Q: A tyrosine at the very end of the target chain sits at one edge of this site. The target is a Shewanella antitoxin Xre/MbcA/ParS-like toxin-binding domain-containing protein, or one domain of it, and the design is a 71-residue minibinder.

Target: MPEIDSNEPRAVSVGIRAVLKILEKWSCDQQQVKALLKLPENYNDLDFEHENFSLEQVERVRCILNIHASLRTLFTNPENVYGFMSMVNHNSPFNGSTPLNFILNDKAYNFQLVIKHLESQLY

Starting design: HRVIPEDPDHPEFRRVAQLASALYEFLRELQENGEGDDDEDVFLAFAFIIQQVHGMGRREGRELARYFRAQ

Predicted starting complex, target first:
Amino acid sequence: MPEIDSNEPRAVSVGIRAVLKILEKWSCDQQQVKALLKLPENYNDLDFEHENFSLEQVERVRCILNIHASLRTLFTNPENVYGFMSMVNHNSPFNGSTPLNFILNDKAYNFQLVIKHLESQLY
Amino acid sequence: HRVIPEDPDHPEFRRVAQLASALYEFLRELQENGEGDDDEDVFLAFAFIIQQVHGMGRREGRELARYFRAQ
């Protein structure tokens, strides 16, 4: 059996744990966390270092980390850094919904639209 | 995946570096609050995240991480 890169599972597990902390600070409940990361019902029991995550799951982790990094760059106030996703936003593409509800919509493209929106505010 | 330029003065590198710095600061903040992983795991996760975001190799990701830690 070919040797698996022993560092990739650890790095993915750290990334997932960081995202779980981000989602907690965004005030996501367990159902929202499962929907955003495509996690099973028993995810609290998982040993992330020994799980096989799909490319979609890893991409969702990457997108949420990118969104959070953009928010930390854009805002200095923790209320805005962690609250932005739950605040009603009247700008395109949110059009009166929250950015969190926008990415909870099961359209993977919506993560990229949030990323692009935040990048437009930075540059 | 976008390829990061090797020149640290390139505008695209600066954009990537800004986001990478924000991520690194967040991971350090979690660690300081007792919610994060140890120093080696933080460095490994940072390198992995940079690799995934920018399509660079594992070695290049660690070099970028060292660059930010030296700042």

What kind of evidence compares the variants?

A: All structures and binding effects here are model predictions, so experiments might show something different.

Q: The first round pairs I49→V with V53→Q in the binder's second helix. I49 rests against target L65, and V53 grazes target R62. What happens?

A: Predicted binding is about the same, so the starting design remains the current lead. V49 still reaches target L65, and Q53 hydrogen-bonds to target N66. The substitutions could both be neutral or could offset each other.

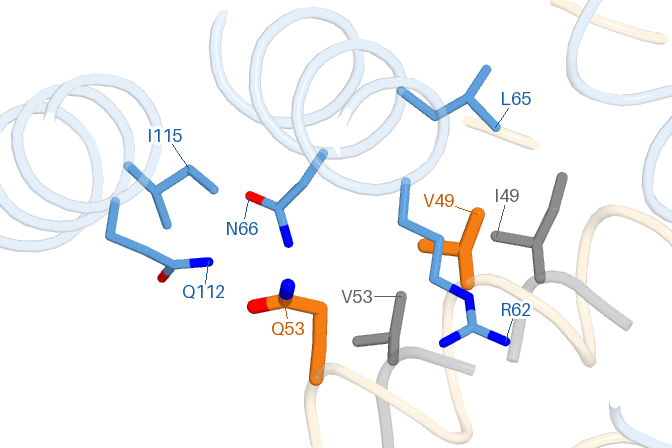
I49→V and V53→Q near target R62, L65 and N66, with old side chains gray, new ones orange and target residues blue. Dashes in these pictures mark polar contacts in a single prediction; the text goes by what most predictions agree on, which may be fewer bonds.

Q: What about A45→G with F48→W in that helix? A45 touches target V14, while F48 lies against target A11, V12 and V58.

A: This design is predicted to bind far more tightly and becomes the current lead. W48 covers target A11, V12, G15 and V61, G45 only brushes target A11 and V14, and binder I49 now reaches target G15. A broader ring and a lost methyl group may let the helices nest closer, though this round cannot divide the credit.

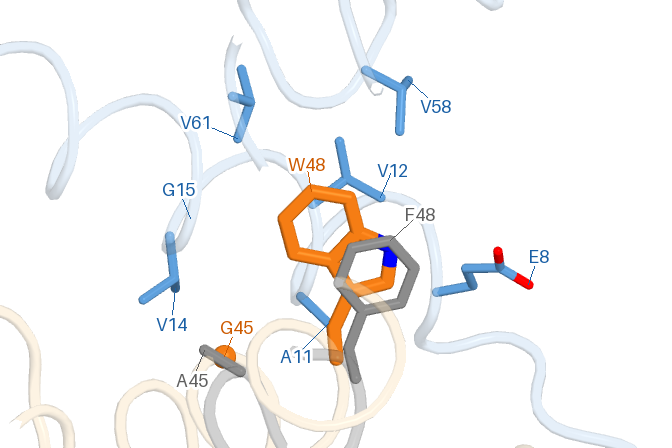
A45→G and F48→W near target A11, V12, V14, G15 and V61.

Q: Binder D41, also in the second helix, forms a salt bridge with target R10 and touches target V14. How does D41→W fare?

A: It is predicted to weaken binding and is dropped. Tryptophan leans on target R10, which probably cannot make up for the lost charge pair and V14 contact.

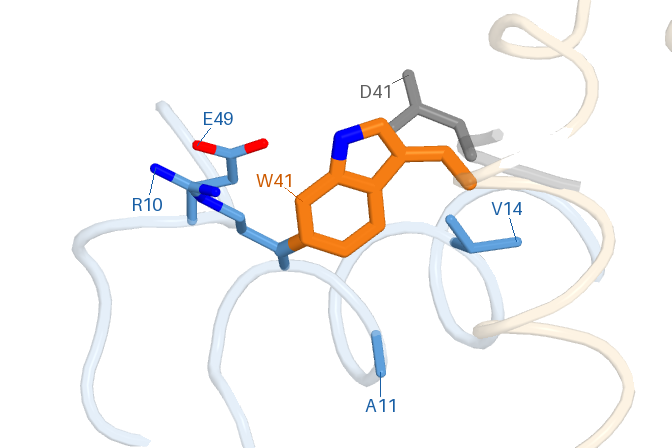
D41→W beside target R10, A11 and V14.

Q: In the binder's first helix, E25 only skims target R72. What does E25→L do?

A: It is predicted to be tolerated, leaving the current lead in place. Leucine also just skims that arginine, suggesting that neither side chain contributes much.

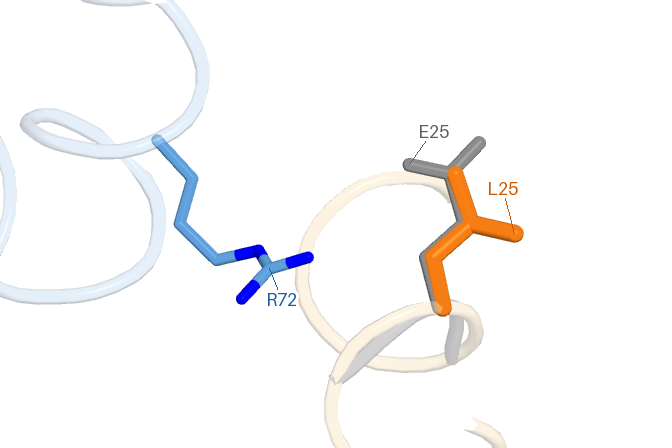
E25→L beside target R72.

Q: And I49→V alone, now that this binder isoleucine meets target G15 and L65?

A: Predicted binding is weaker, so I49 stays. Valine keeps target L65 but loses G15, apparently for lack of reach. The starting design has no such G15 contact to lose, which may explain the neutral first round, although V53→Q could also compensate there.

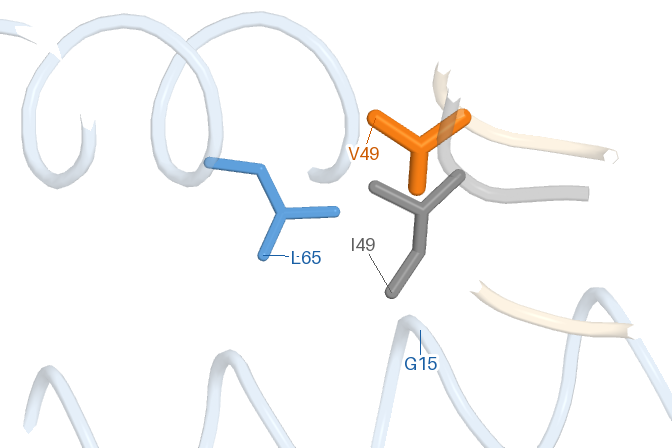
I49→V near target G15 and L65.

Q: Binder W48 spans target A11, V12, G15 and V61. What follows from W48→V?

A: The variant is predicted to bind more weakly and is set aside. Valine touches only target A11, and binder I49 loses target G15. A small hydrophobic side chain seems unable to cover this patch.

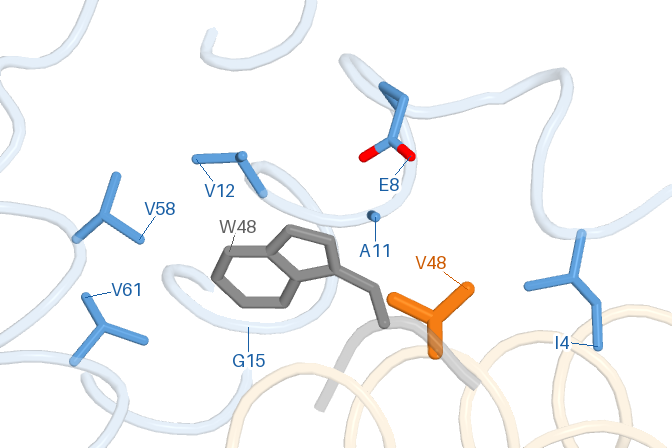
W48→V near target A11, V12, G15 and V61.

Q: How about W48→F, starting from those same contacts?

A: That is predicted to diminish binding, so W48 remains. Phenylalanine meets target S6, A11 and V12 but misses G15 and V61. With binder G45 held constant, this comparison supports a role for tryptophan itself, probably through its larger ring.

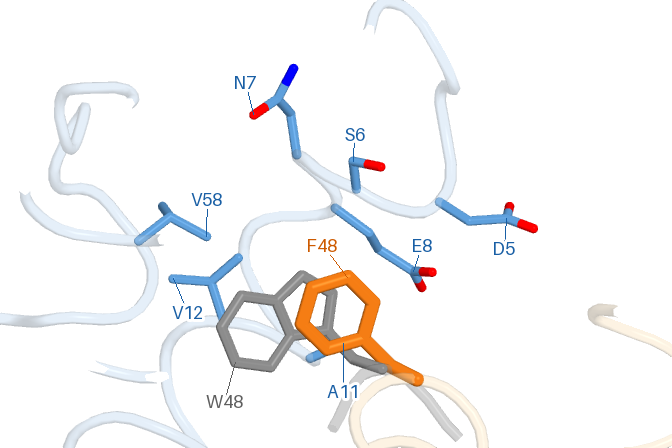
W48→F near target S6, A11 and V12.

Q: M56 lies in a binder loop and makes no lasting contact with the target. What does M56→V bring?

A: Predicted binding is stronger, and V56 joins the current lead. Valine has no consistent target partner either, so the contacts do not explain the gain.

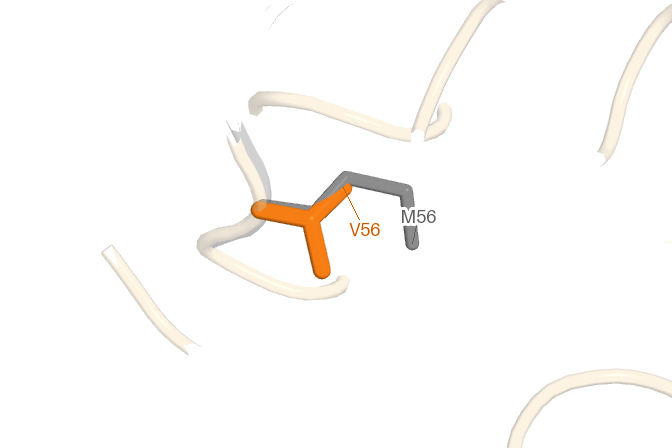
M56→V, with no target residue close enough to be drawn.

Q: Next come F26→V and G45→I together. F26, in the binder's first helix, sits among target A18, K21, I22, K25, H68 and R72, while G45 lightly touches target A11 and V14. What is the result?

A: The pair is predicted to be severely damaging, and neither is kept. The binder shifts position, V26 loses target K25 and R72, and I45 presses against target V14 and G15. Binder E29 also switches its salt bridge from target R72 to K25. The missing ring, the added bulk or both could be responsible.

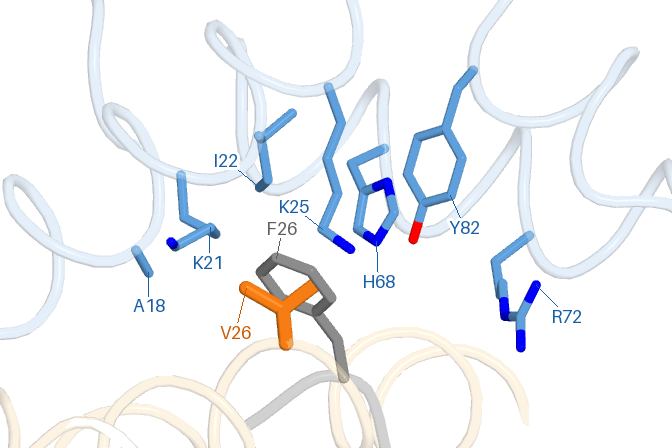
F26→V among target A18, K21, I22, K25, H68 and R72.

Q: What if W48→F comes with R58→D? W48 contacts target A11, V12, G15 and V61, and R58, in the binder's third helix, forms a salt bridge with target D5.

A: Predicted binding is far weaker, and the current lead stands. F48 retains only target A11 and V12, while D58 has no stable contact. Binder R62 loses its own bridge to target D5 too. The drop exceeds that for W48→F alone on the earlier lead, suggesting an extra cost from placing negative charge near an acidic residue.

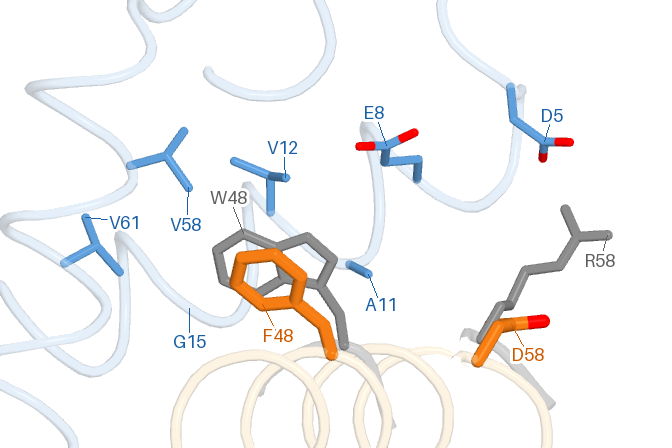
W48→F and R58→D near target D5, E8, A11 and V12.

Q: D37, in the loop between the binder's first two helices, makes a salt bridge with target R17. How does D37→L compare?

A: It is predicted to boost binding and is carried forward. Leucine gives up the bridge and settles against target V14, while binder D38 gains a bridge to target R10 and binder R15 one to target E119. Covering a nonpolar surface, along with those new pairs, plausibly outweighs the loss.

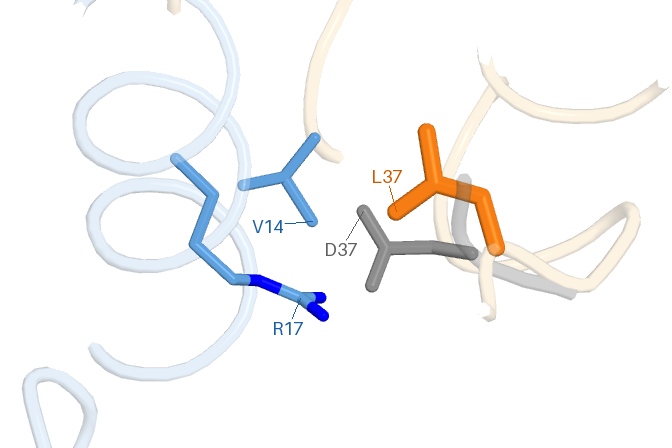
D37→L beside target V14 and R17.

Q: Neither E60 nor F68, in the binder's third helix, consistently touches the target. What comes of E60→Q with F68→V?

A: Together they are predicted to strengthen binding, so both enter the current lead. Neither new residue engages the target, and a few contacts elsewhere disappear. The reason for the gain is unclear, as is each substitution's share.

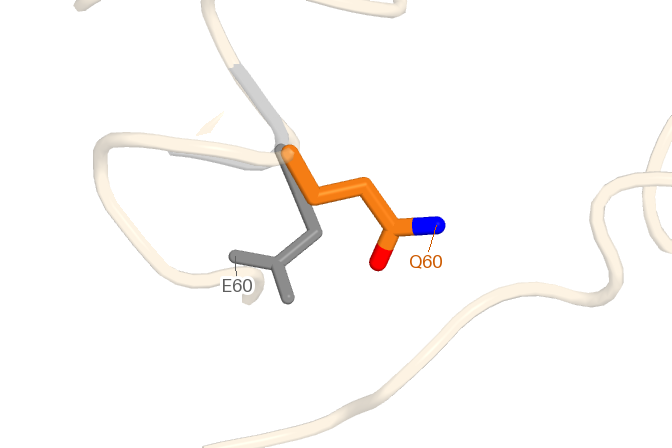
E60→Q, with no target residue near enough to be shown.

Q: What does G45→I do by itself, where the binder's glycine grazes target A11 and V14?

A: The design is predicted to bind far more weakly, so glycine stays. Isoleucine contacts target A11, V14 and G15, but binder E35 loses a backbone hydrogen bond with target R17, and binder D38 its bridge to target R10. Bulk here probably wedges the helices apart. It could also account for much of the loss when paired with F26→V.

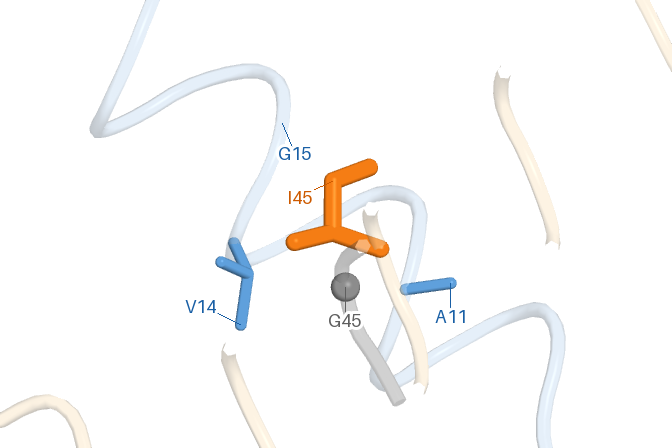
G45→I facing target A11, V14 and G15.

Q: Binder F26 now touches target A18, K21, I22, H68 and R72. What about F26→Y?

A: Predicted binding is essentially unchanged, and the current lead keeps F26. Tyrosine preserves most of the ring's contacts and hydrogen-bonds to the target backbone at A18 and I22. Those bonds may merely repay the cost of taking its hydroxyl out of water.

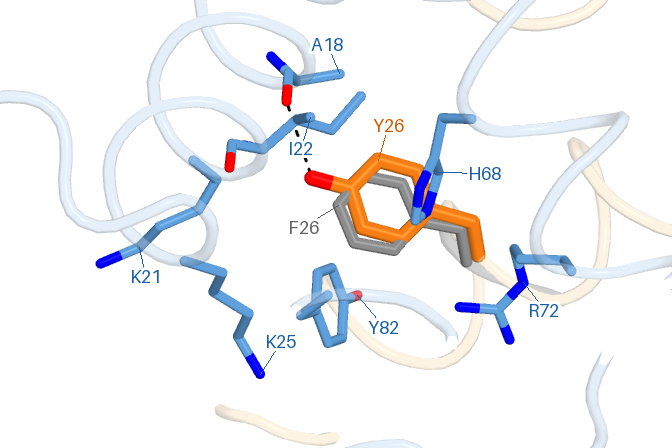
F26→Y among target A18, I22, H68 and R72.

Q: L44, in the binder's second helix, lies along target N7, R10 and A11. How does L44→E turn out?

A: It is predicted to be tolerated, with no advantage, so L44 is retained. Glutamate touches target N7 and sits near the like charge of target D5, which loses its bridge to binder R62. The contacts do not explain why this costs so little.

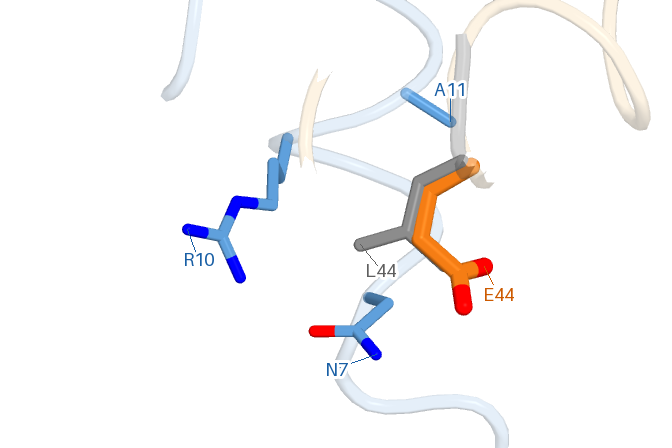
L44→E beside target N7, R10 and A11.

Q: And W48→I, replacing the binder ring that covers target A11, V12, G15 and V61?

A: That is predicted to weaken binding greatly and is not adopted. Isoleucine reaches only target A11. As with valine and phenylalanine, hydrophobicity seems insufficient without tryptophan's breadth.

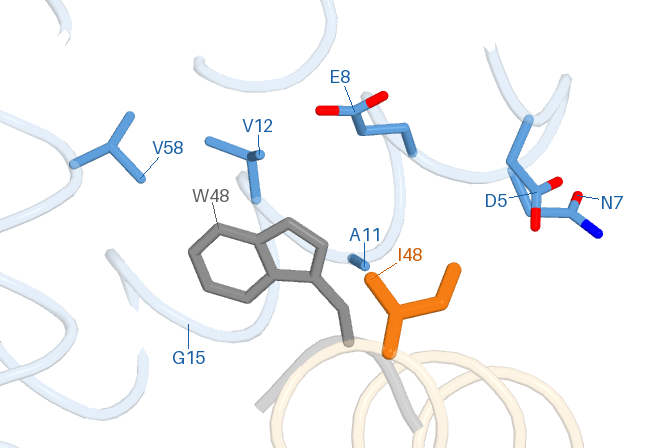
W48→I near target A11, V12, G15 and V58.

Q: Which design ranks best overall?

A: The current lead, carrying D37→L, A45→G, F48→W, M56→V, E60→Q and F68→V. It is predicted to bind far more tightly than the starting design, and its interface is modelled with confidence.

Its sequence: HRVIPEDPDHPEFRRVAQLASALYEFLRELQENGEGLDDEDVFLGFAWIIQQVHGVGRRQGRELARYVRAQ

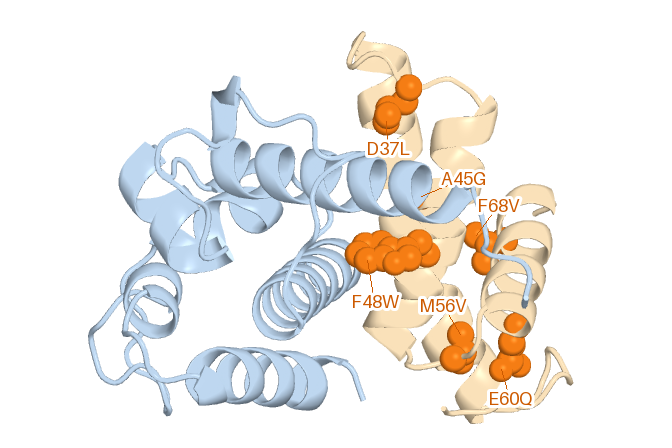
The final complex, with the target pale blue, the binder pale orange and side chains that differ from the start as orange spheres.

Q: So what does this target want from a binder?

A: The predictions favor a close nonpolar fit along the binder's second helix: tryptophan at 48 over target A11, V12, G15 and V61, glycine at 45, and isoleucine at 49 reaching target G15 and L65. At binder position 37, they prefer leucine against target V14 to aspartate. Phenylalanine and tyrosine serve about equally at 26, though no round isolates the need for a ring.

Around that core, they favor complementary charges, with binder D41 facing target R10 and, less certainly, binder R58 facing target D5. Binder positions 25 and 44 accept the substitutions tried, while the gains from V56 and the Q60 and V68 pair remain unexplained. The predictions argue against bulk at 45, smaller side chains at 48 or 49, tryptophan at 41 and probably negative charge at 58.